The target is a bacterial plasmid stabilization protein: MRLTFHPSVRKDLRGILGYYDERSDSAGDRFYAAFDDARQKIKMAPTQFHLLDDFRRRCDLAKFPYHLVFEIAQDEVFITVLRHNKRHPGLGLRRKRR

The starting nanobody, numbered sequentially along its chain: QVQLQESGGGLEQPGGSLRLSCATSGVILSGYTMGWYRQAPGKQRELVATFRPGGRTNYADFVEGRFTISRDNAKNTVYLQMNGLRPEDTAVYYCHAADTLDDDPYPPEYWGQGTQVTVSS

Structure prediction before any mutation:
């Protein structure tokens, strides 16, 4: 199944990687590995994740306090949010596929 | 926006060493696949080395352990340490960045202007 990201997710990923890179030599790489693991789980079985509402689903990153929010349409996965687990859950609700 | 600028090329003797640098801006390096390519006169551009998100590196077979790609994320700089230089290493060396986040077979990619490496015969 094809998987794409909202531009804001790309920006947020960059910011989070920069944050962890400043913490230790390898923390950014470990975050990226957790992000990539979550991406692969979503791609393999996207319907196994709990619905937040009529169409959005959530996948938590292992060992980091972040999660992805995504939608499924026509055999494609669109990731709309990458956020810290304590951020407001309405963030990115109005994001659209371009 | 992503910008890449190579430096550190020059003239060297066989068996010598050079360290290429790629200064980047508009990018957090750990989020891109970074690479070095080279192009000799009359030849196609070819991959030399890559540094993937997550820290994995890959080298072309012709490198034979002589070159090492590395990065310094805090300085936004990628390096190619070139040891044991040979005349066939003579080429323009290009820094490359690819945004490999999506499942796009043709991801957005960016190139520097290149730096000349010349190894005397």
């Amino acid at each position: 199944m094809r998987l794409t990201f909202h531009p804001s997710v790309r920006k947020d990923l960059r910011g989070i990687l920069g944050y962890y890179d400043e913490r230790s030599d390898s923390a950014g790489d470990r975050f990226y590995a957790a992000f990539d693991d979550a991406r692969q789980k979503i791609k393999m079985a996207p319907t196994q994740f709990h619905l937040l509402d009529d169409f959005r689903r959530r996948c938590d990153l292992a060992k980091f306090p972040y999660h992805l929010v995504f939608e499924i349409a026509q055999d494609e996965v669109f990731i709309t949010v990458l956020r810290h687990n304590k951020r407001h859950p309405g963030l990115g609700l109005r994001r659209k596929r371009r | 926006q992503v910008q890449l600028q190579e430096s550190g090329g020059g003239l060297e003797q066989p068996g010598g060493s050079l360290r290429l640098s790629c200064a980047t801006s508009g990018v957090i390096l750990s989020g891109y696949t970074m690479g070095w390519y080279r192009q000799a006169p009359g030849k196609q551009r070819e991959l030399v080395a890559t540094f993937r998100p997550g820290g994995r590196t890959n080298y072309a077979d012709f490198v034979e352990g002589r070159f090492t790609i590395s990065r310094d994320n805090a300085k936004n700089t990628v390096y190619l340490q070139m040891n044991g230089l040979r005349p066939e290493d003579t080429a323009v060396y290009y820094c490359h960045a690819a945004d490999t986040l999506d499942d796009d077979p043709y991801p957005p990619e960016y190139w520097g202007q290149g730096t000349q490496v010349t190894v005397s015969s």

Every structure and binding outcome here comes from prediction, and nothing has been measured.

Trial 1 makes Asp103Tyr in the binder's CDR3, where the aspartate hydrogen-bonds to the backbone of target Leu3 and forms a salt bridge with target Lys43. Predicted binding is about the same, so the starting design remains the template, the best design so far. Tyrosine packs on target Phe5, while binder Leu101 loses its contacts with target Phe5, Phe35 and Arg39. Gains and losses probably cancel.

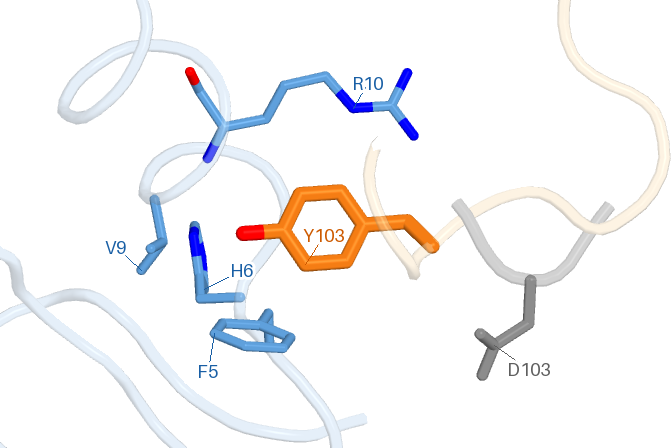
Asp103Tyr near target Phe5 and Arg10, with the old binder overlaid on the new pose (old side chain gray, new orange, target residues blue). Only one of the repeated predictions is pictured each time, with dashes for its possible hydrogen bonds; a bond that most other predictions lack is treated as absent in the text.

Trial 2 tests Leu101Arg. This CDR3 leucine packs against target Phe5, Arg10, Leu13 and Phe35, with a backbone hydrogen bond to target Arg39. The variant underperforms in silico and has no reliable pose. A positive charge probably suits neither the hydrophobic patch nor the arginines beside it.

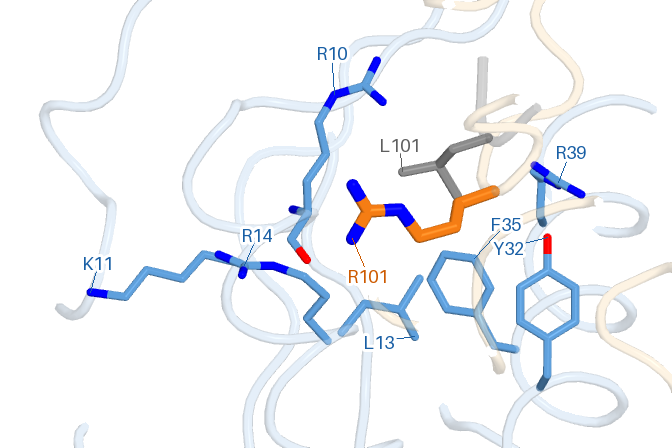
Leu101Arg on the template's pose, near target Arg10, Leu13 and Phe35.

Trial 3 combines Ile28Phe/Gly31Ser/Pro53Glu/Asp103Asn. In CDR1, Ile28 packs on target Arg14 and Leu17, and Gly31 grazes that leucine. CDR2's Pro53 rests on target Tyr32, and Asp103 holds target Leu3 and Lys43. Predicted binding is weaker. With four substitutions and no dependable pose, the cause cannot be assigned.

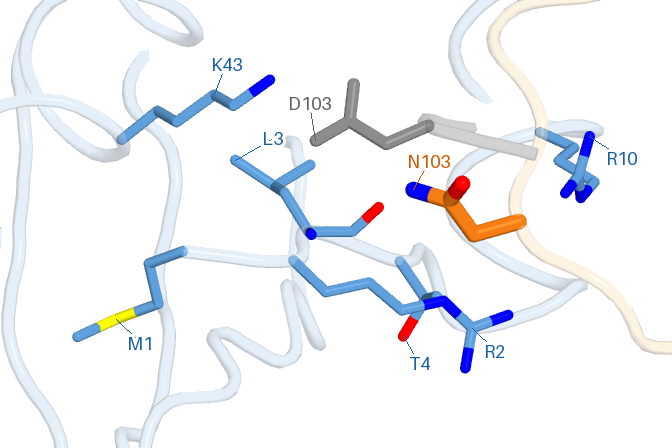
Asp103Asn on the template's pose, near target Leu3 and Lys43.

In trial 4, Asp103Val replaces the partner of target Leu3 and Lys43 on its own. It underperforms in silico, and its placement is uncertain. Valine cannot make aspartate's polar contacts and, unlike tyrosine, may be too short to find compensating packing.

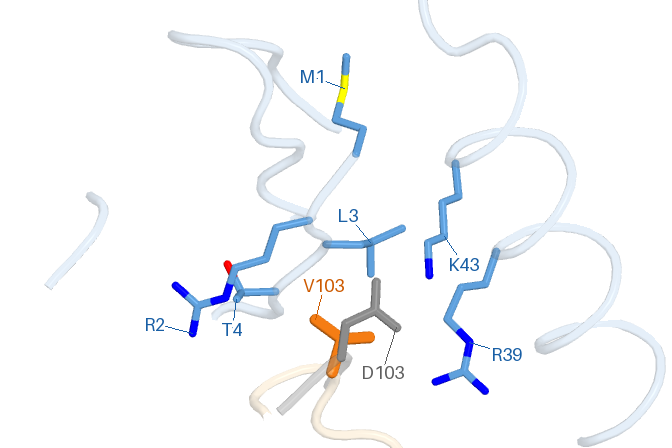
Asp103Val on the template's pose, near target Leu3 and Lys43.

Trial 5 introduces Ile28Thr/Pro53Val/Gly54Tyr/Tyr106Ser. Ile28 and Pro53 pack on target Arg14, Leu17 and Tyr32, Gly54 brushes target Asp29 and Tyr32, and Tyr106 has no steady partner. The result is weaker predicted binding, without a trustworthy pose. Disturbed packing is plausible, but no substitution is isolated.

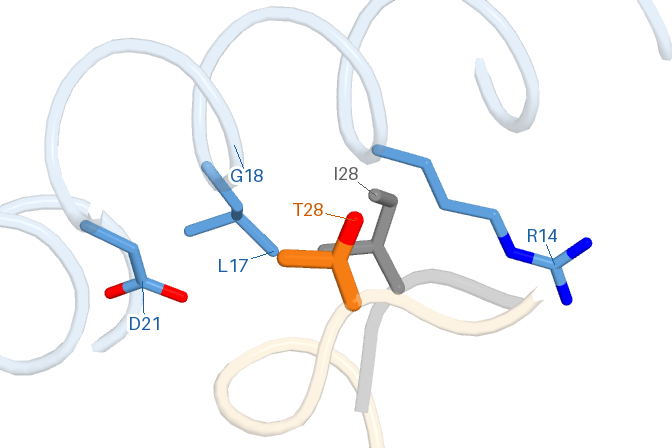
Ile28Thr beside target Arg14 and Leu17.

Trial 6 tries Asp103Trp, again giving up the bonds to target Leu3 and Lys43. It outperforms the template in silico and replaces it. The pose shifts, and tryptophan packs on target Phe5, Arg10 and Phe35. As with tyrosine, binder Leu101 leaves both phenylalanines, and binder Ser30 gains a backbone hydrogen bond to target Asp21 and packing on target Gly28. Binder Asp72 also approaches the like-charged target Asp25. Since both variants share these changes, the advantage probably lies in the larger ring, which reaches two aromatic residues and an arginine.

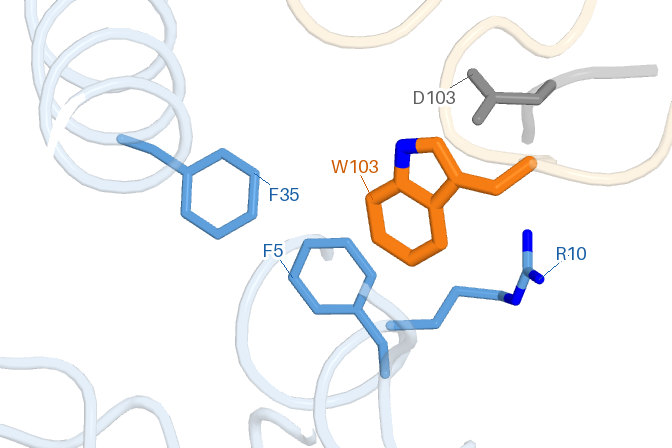
Asp103Trp with target Phe5, Arg10 and Phe35, the old binder overlaid on the new pose.

Trial 7 makes Leu29Arg/Ser30Tyr/Gly55His/Trp103Leu. Leu29 and Gly55 lightly touch target Asp21 and Asp29, respectively, while Ser30 and Trp103 make the contacts just described. Predicted binding weakens, and no clear pose emerges. Losing the serine or the tryptophan could be responsible, but their effects cannot be separated.

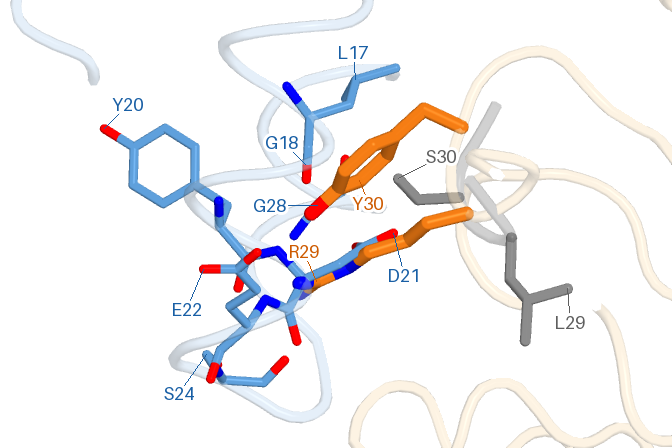
Ser30Tyr and Leu29Arg on the template's pose, near target Asp21 and Gly28.

Trial 8 is Asp99His, at a CDR3 aspartate that now forms a salt bridge with target Arg14. The variant underperforms badly in silico and cannot be placed with confidence. Histidine is mostly neutral, so the likely cost is removing this template's only salt bridge to that arginine.

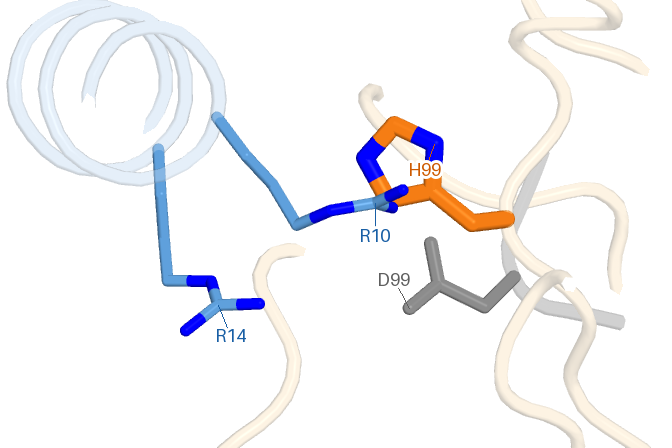
Asp99His near target Arg10 and Arg14.

Trial 9 brings Ser30Arg. The CDR1 serine hydrogen-bonds to target Asp21 through both side chain and backbone, and packs on target Gly28. Predicted binding is far weaker, with the pose unresolved. Arginine might seem a good match for an aspartate, but a residue lying this close to a helix probably has to be small.

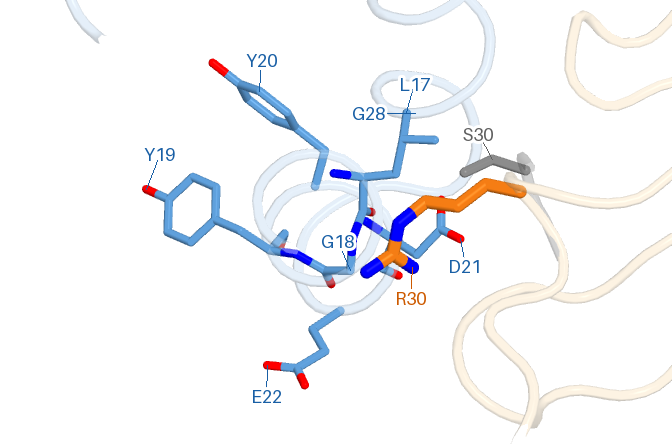
Ser30Arg on the template's pose, near target Asp21 and Gly28.

In trial 10, Ile28Met alters the residue lying against target Arg14, Leu17 and Gly18. It greatly underperforms in silico and yields no reliable pose. Both side chains are hydrophobic, so shape may be the issue: long, flexible methionine could fit the helix surface less well than a compact, branched residue.

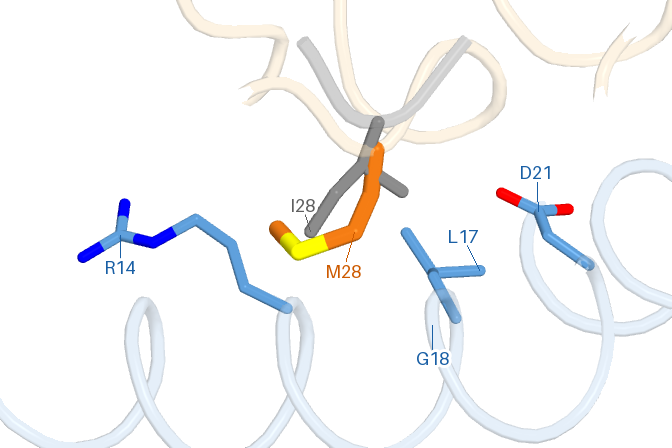
Ile28Met beside target Arg14, Leu17 and Gly18.

Trial 11 combines Tyr32Met/Gly54Gln/Gly55Arg/Thr100Leu. The binder's Tyr32 only grazes target Arg14, the glycines skim the surface around target Asp29, and Thr100 has no lasting contact. Much weaker predicted binding follows, with no settled pose. Those slight contacts do not explain the loss, though the CDR2 loop may need its glycines to hold its shape.

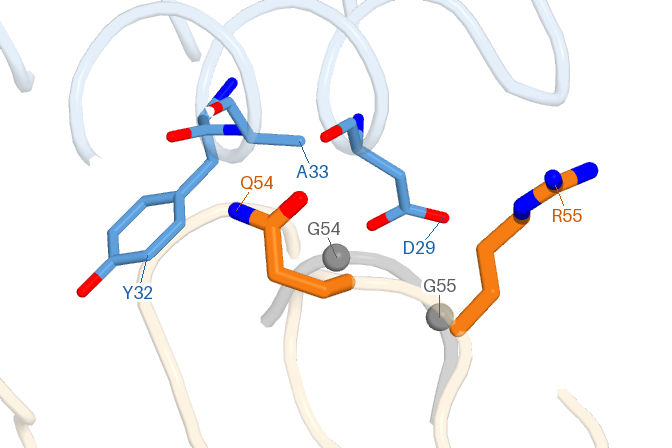
Gly54Gln and Gly55Arg on the template's pose, near target Asp29 and Tyr32.

Trial 12 makes Asp99Trp, at the salt bridge to target Arg14. The design underperforms by a wide margin in silico, and its pose is uncertain. Tryptophan can stack on arginine, but here that apparently does not replace the charge pairing.

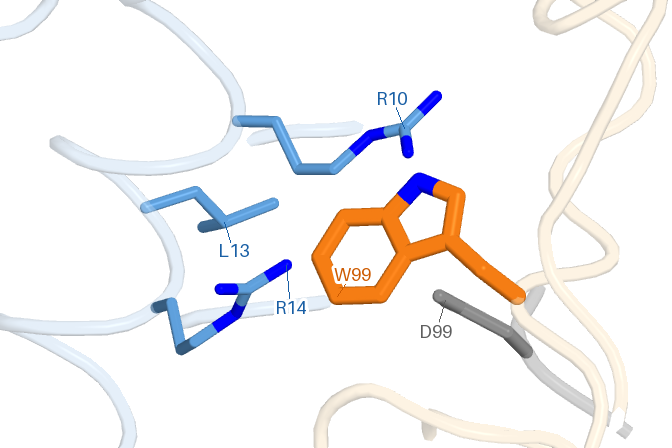
Asp99Trp near target Arg10, Leu13 and Arg14.

Trial 13, Asp99Lys, reverses the charge facing target Arg14. Predicted binding is much weaker, with no convincing pose. Lysine may be repelled by target Arg10 and Arg14, although the histidine and tryptophan results suggest that losing the acid is enough to hurt this template.

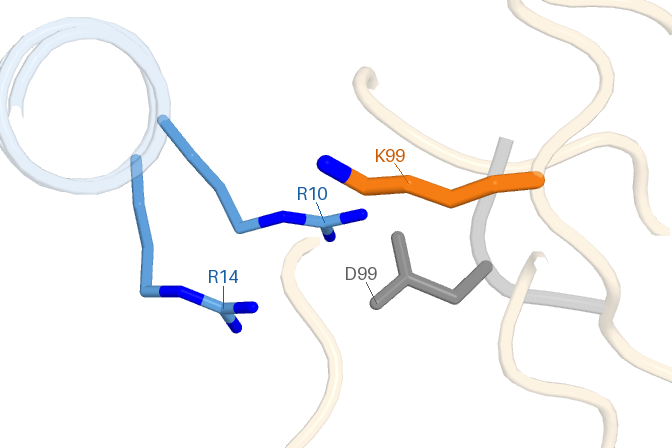
Asp99Lys near target Arg10 and Arg14.

Trial 14 tests Gly31Ile, where the CDR1 glycine just reaches target Leu17. It underperforms in silico and lacks a dependable pose. Although a nearby leucine invites hydrophobic packing, there may be too little room, or the loop may need glycine's flexibility.

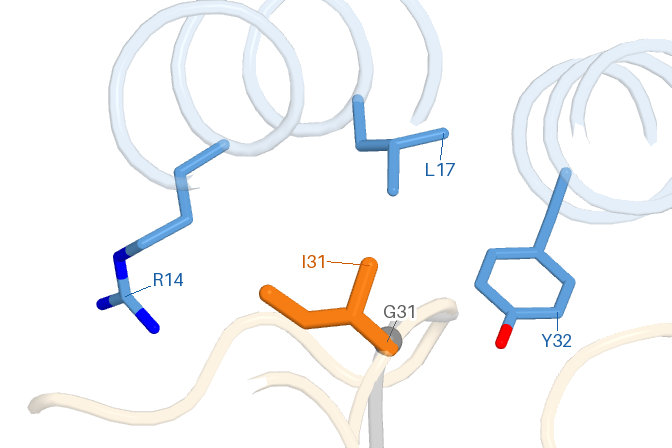
Gly31Ile near target Arg14, Leu17 and Tyr32.

Trial 15 makes Pro53Arg, at the proline resting on target Tyr32. The variant has far weaker predicted binding and no firm placement. Proline probably both stiffens CDR2 and offers the aromatic ring a compact nonpolar face, roles that arginine would fill poorly.

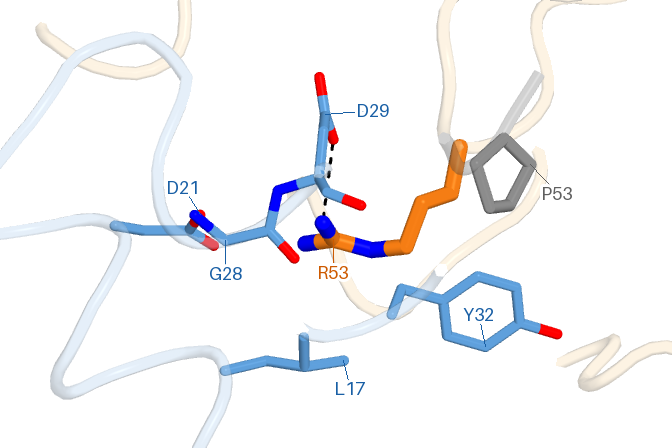
Pro53Arg near target Asp29 and Tyr32.

Trial 16 introduces Ser30Asp/Asp99Tyr/Leu101Ile/Asp102Ser. Ser30 bonds to target Asp21, Asp99 pairs with target Arg14, Leu101 now packs on target Leu13 and Tyr32, and Asp102 has no steady partner. The combination strongly underperforms in silico, leaving the pose undetermined. Placing an acid beside target Asp21 and removing one from target Arg14 are both plausible causes, neither isolated here.

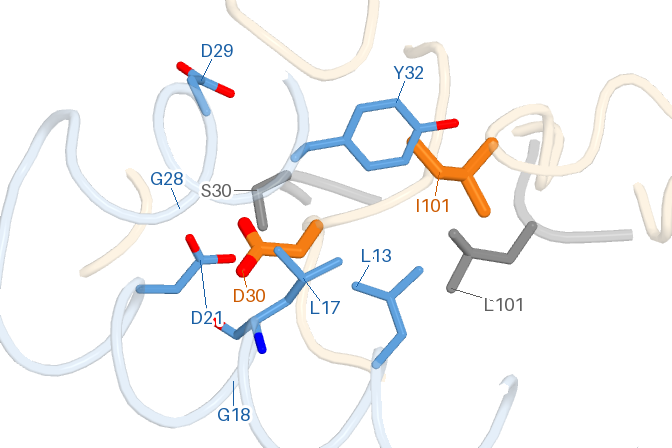
Leu101Ile and Ser30Asp on the template's pose, near target Leu13, Asp21 and Tyr32.

Trial 17 is Tyr32Asp, at the CDR1 tyrosine that makes only glancing contact with target Arg14. Predicted binding is stronger, and the variant becomes the template. Binder Asp32 forms a salt bridge with that arginine and binder Ser30 adds packing on target Asp29, although binder Trp103 loses contact with target Phe35. Turning a marginal contact into a charge pair is the likely gain.

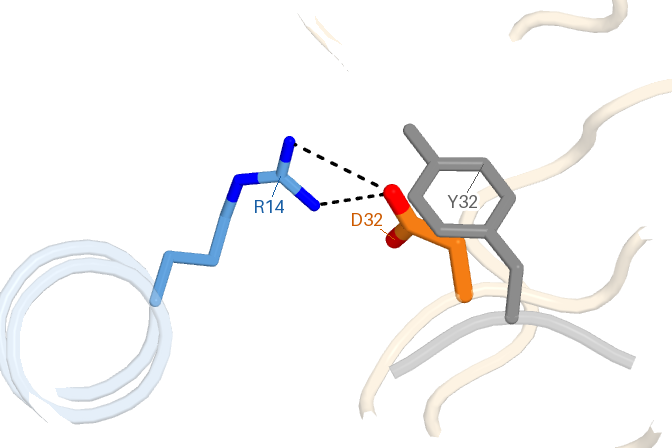
Tyr32Asp with target Arg14.

Trial 18 combines Ile28Val/Met34Ile/Asp99His/Glu109Gln. Ile28 packs on target Arg14, Leu17 and Gly18, Asp99 now forms salt bridges with target Arg10 and Arg14, and Met34 and Glu109 have no steady target contacts. The variant outperforms the template in silico, and all four substitutions are kept. Val28 still packs on target Arg14 and Leu17, His99 only brushes target Arg14, and Ile34 and Gln109 find no lasting partners. In the framework, binder Asn73 gains packing on target Asp25. These contacts do not clearly explain the gain, and no single substitution can take the credit. Asp99His, so costly in trial 8, may be tolerated because binder Asp32 now supplies the acid for target Arg14.

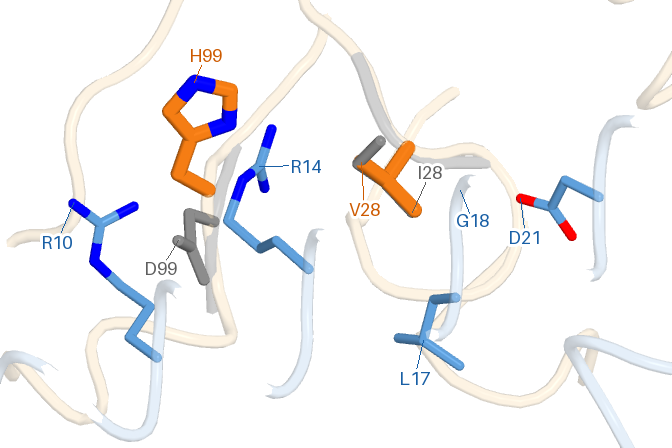
Ile28Val and Asp99His near target Arg10, Arg14 and Leu17.

The best design overall carries Ile28Val/Tyr32Asp/Met34Ile/Asp99His/Asp103Trp/Glu109Gln. Its predicted binding is far stronger than the starting design's, though confidence in the modelled interface is only moderate.

Its sequence is: QVQLQESGGGLEQPGGSLRLSCATSGVVLSGDTIGWYRQAPGKQRELVATFRPGGRTNYADFVEGRFTISRDNAKNTVYLQMNGLRPEDTAVYYCHAAHTLDWDPYPPQYWGQGTQVTVSS

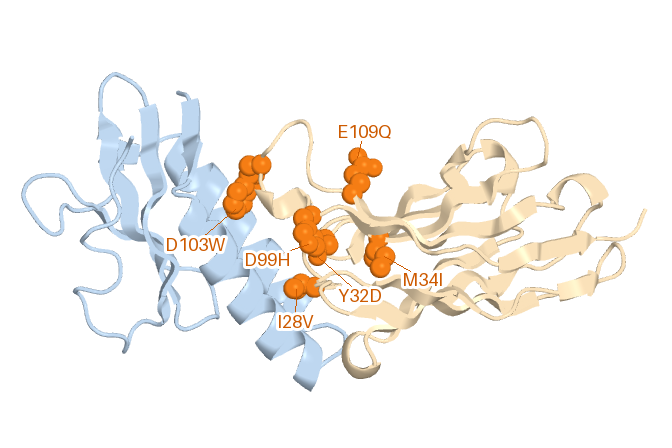
The final complex, with the target pale blue, the binder pale orange and the side chains that differ from the start as orange spheres.

The predictions favor a binder that covers this target's hydrophobic patch and pairs with its helical charges. Binder position 103 does best with a large aromatic: in the final model, tryptophan packs on target Phe5, Arg10 and Phe35, beside binder Leu101 on target Arg10 and Leu13. Target Arg14 appears to need an acidic partner, supplied from binder position 99 or 32. A compact, branched hydrophobic residue at binder position 28 suits target Arg14 and Leu17, a small hydrogen-bonding serine at 30 suits target Asp21, and proline at 53 suits target Tyr32. The binder's framework contributes too, though it was never varied at these positions: Arg71 pairs with target Asp29, and Asn73 hydrogen-bonds to target Asp21 and Asp25.

The predictions disfavor arginine at binder positions 30, 53 and 101, methionine at 28, isoleucine at 31 and valine at 103, as well as any change that leaves target Arg14 without a nearby acid.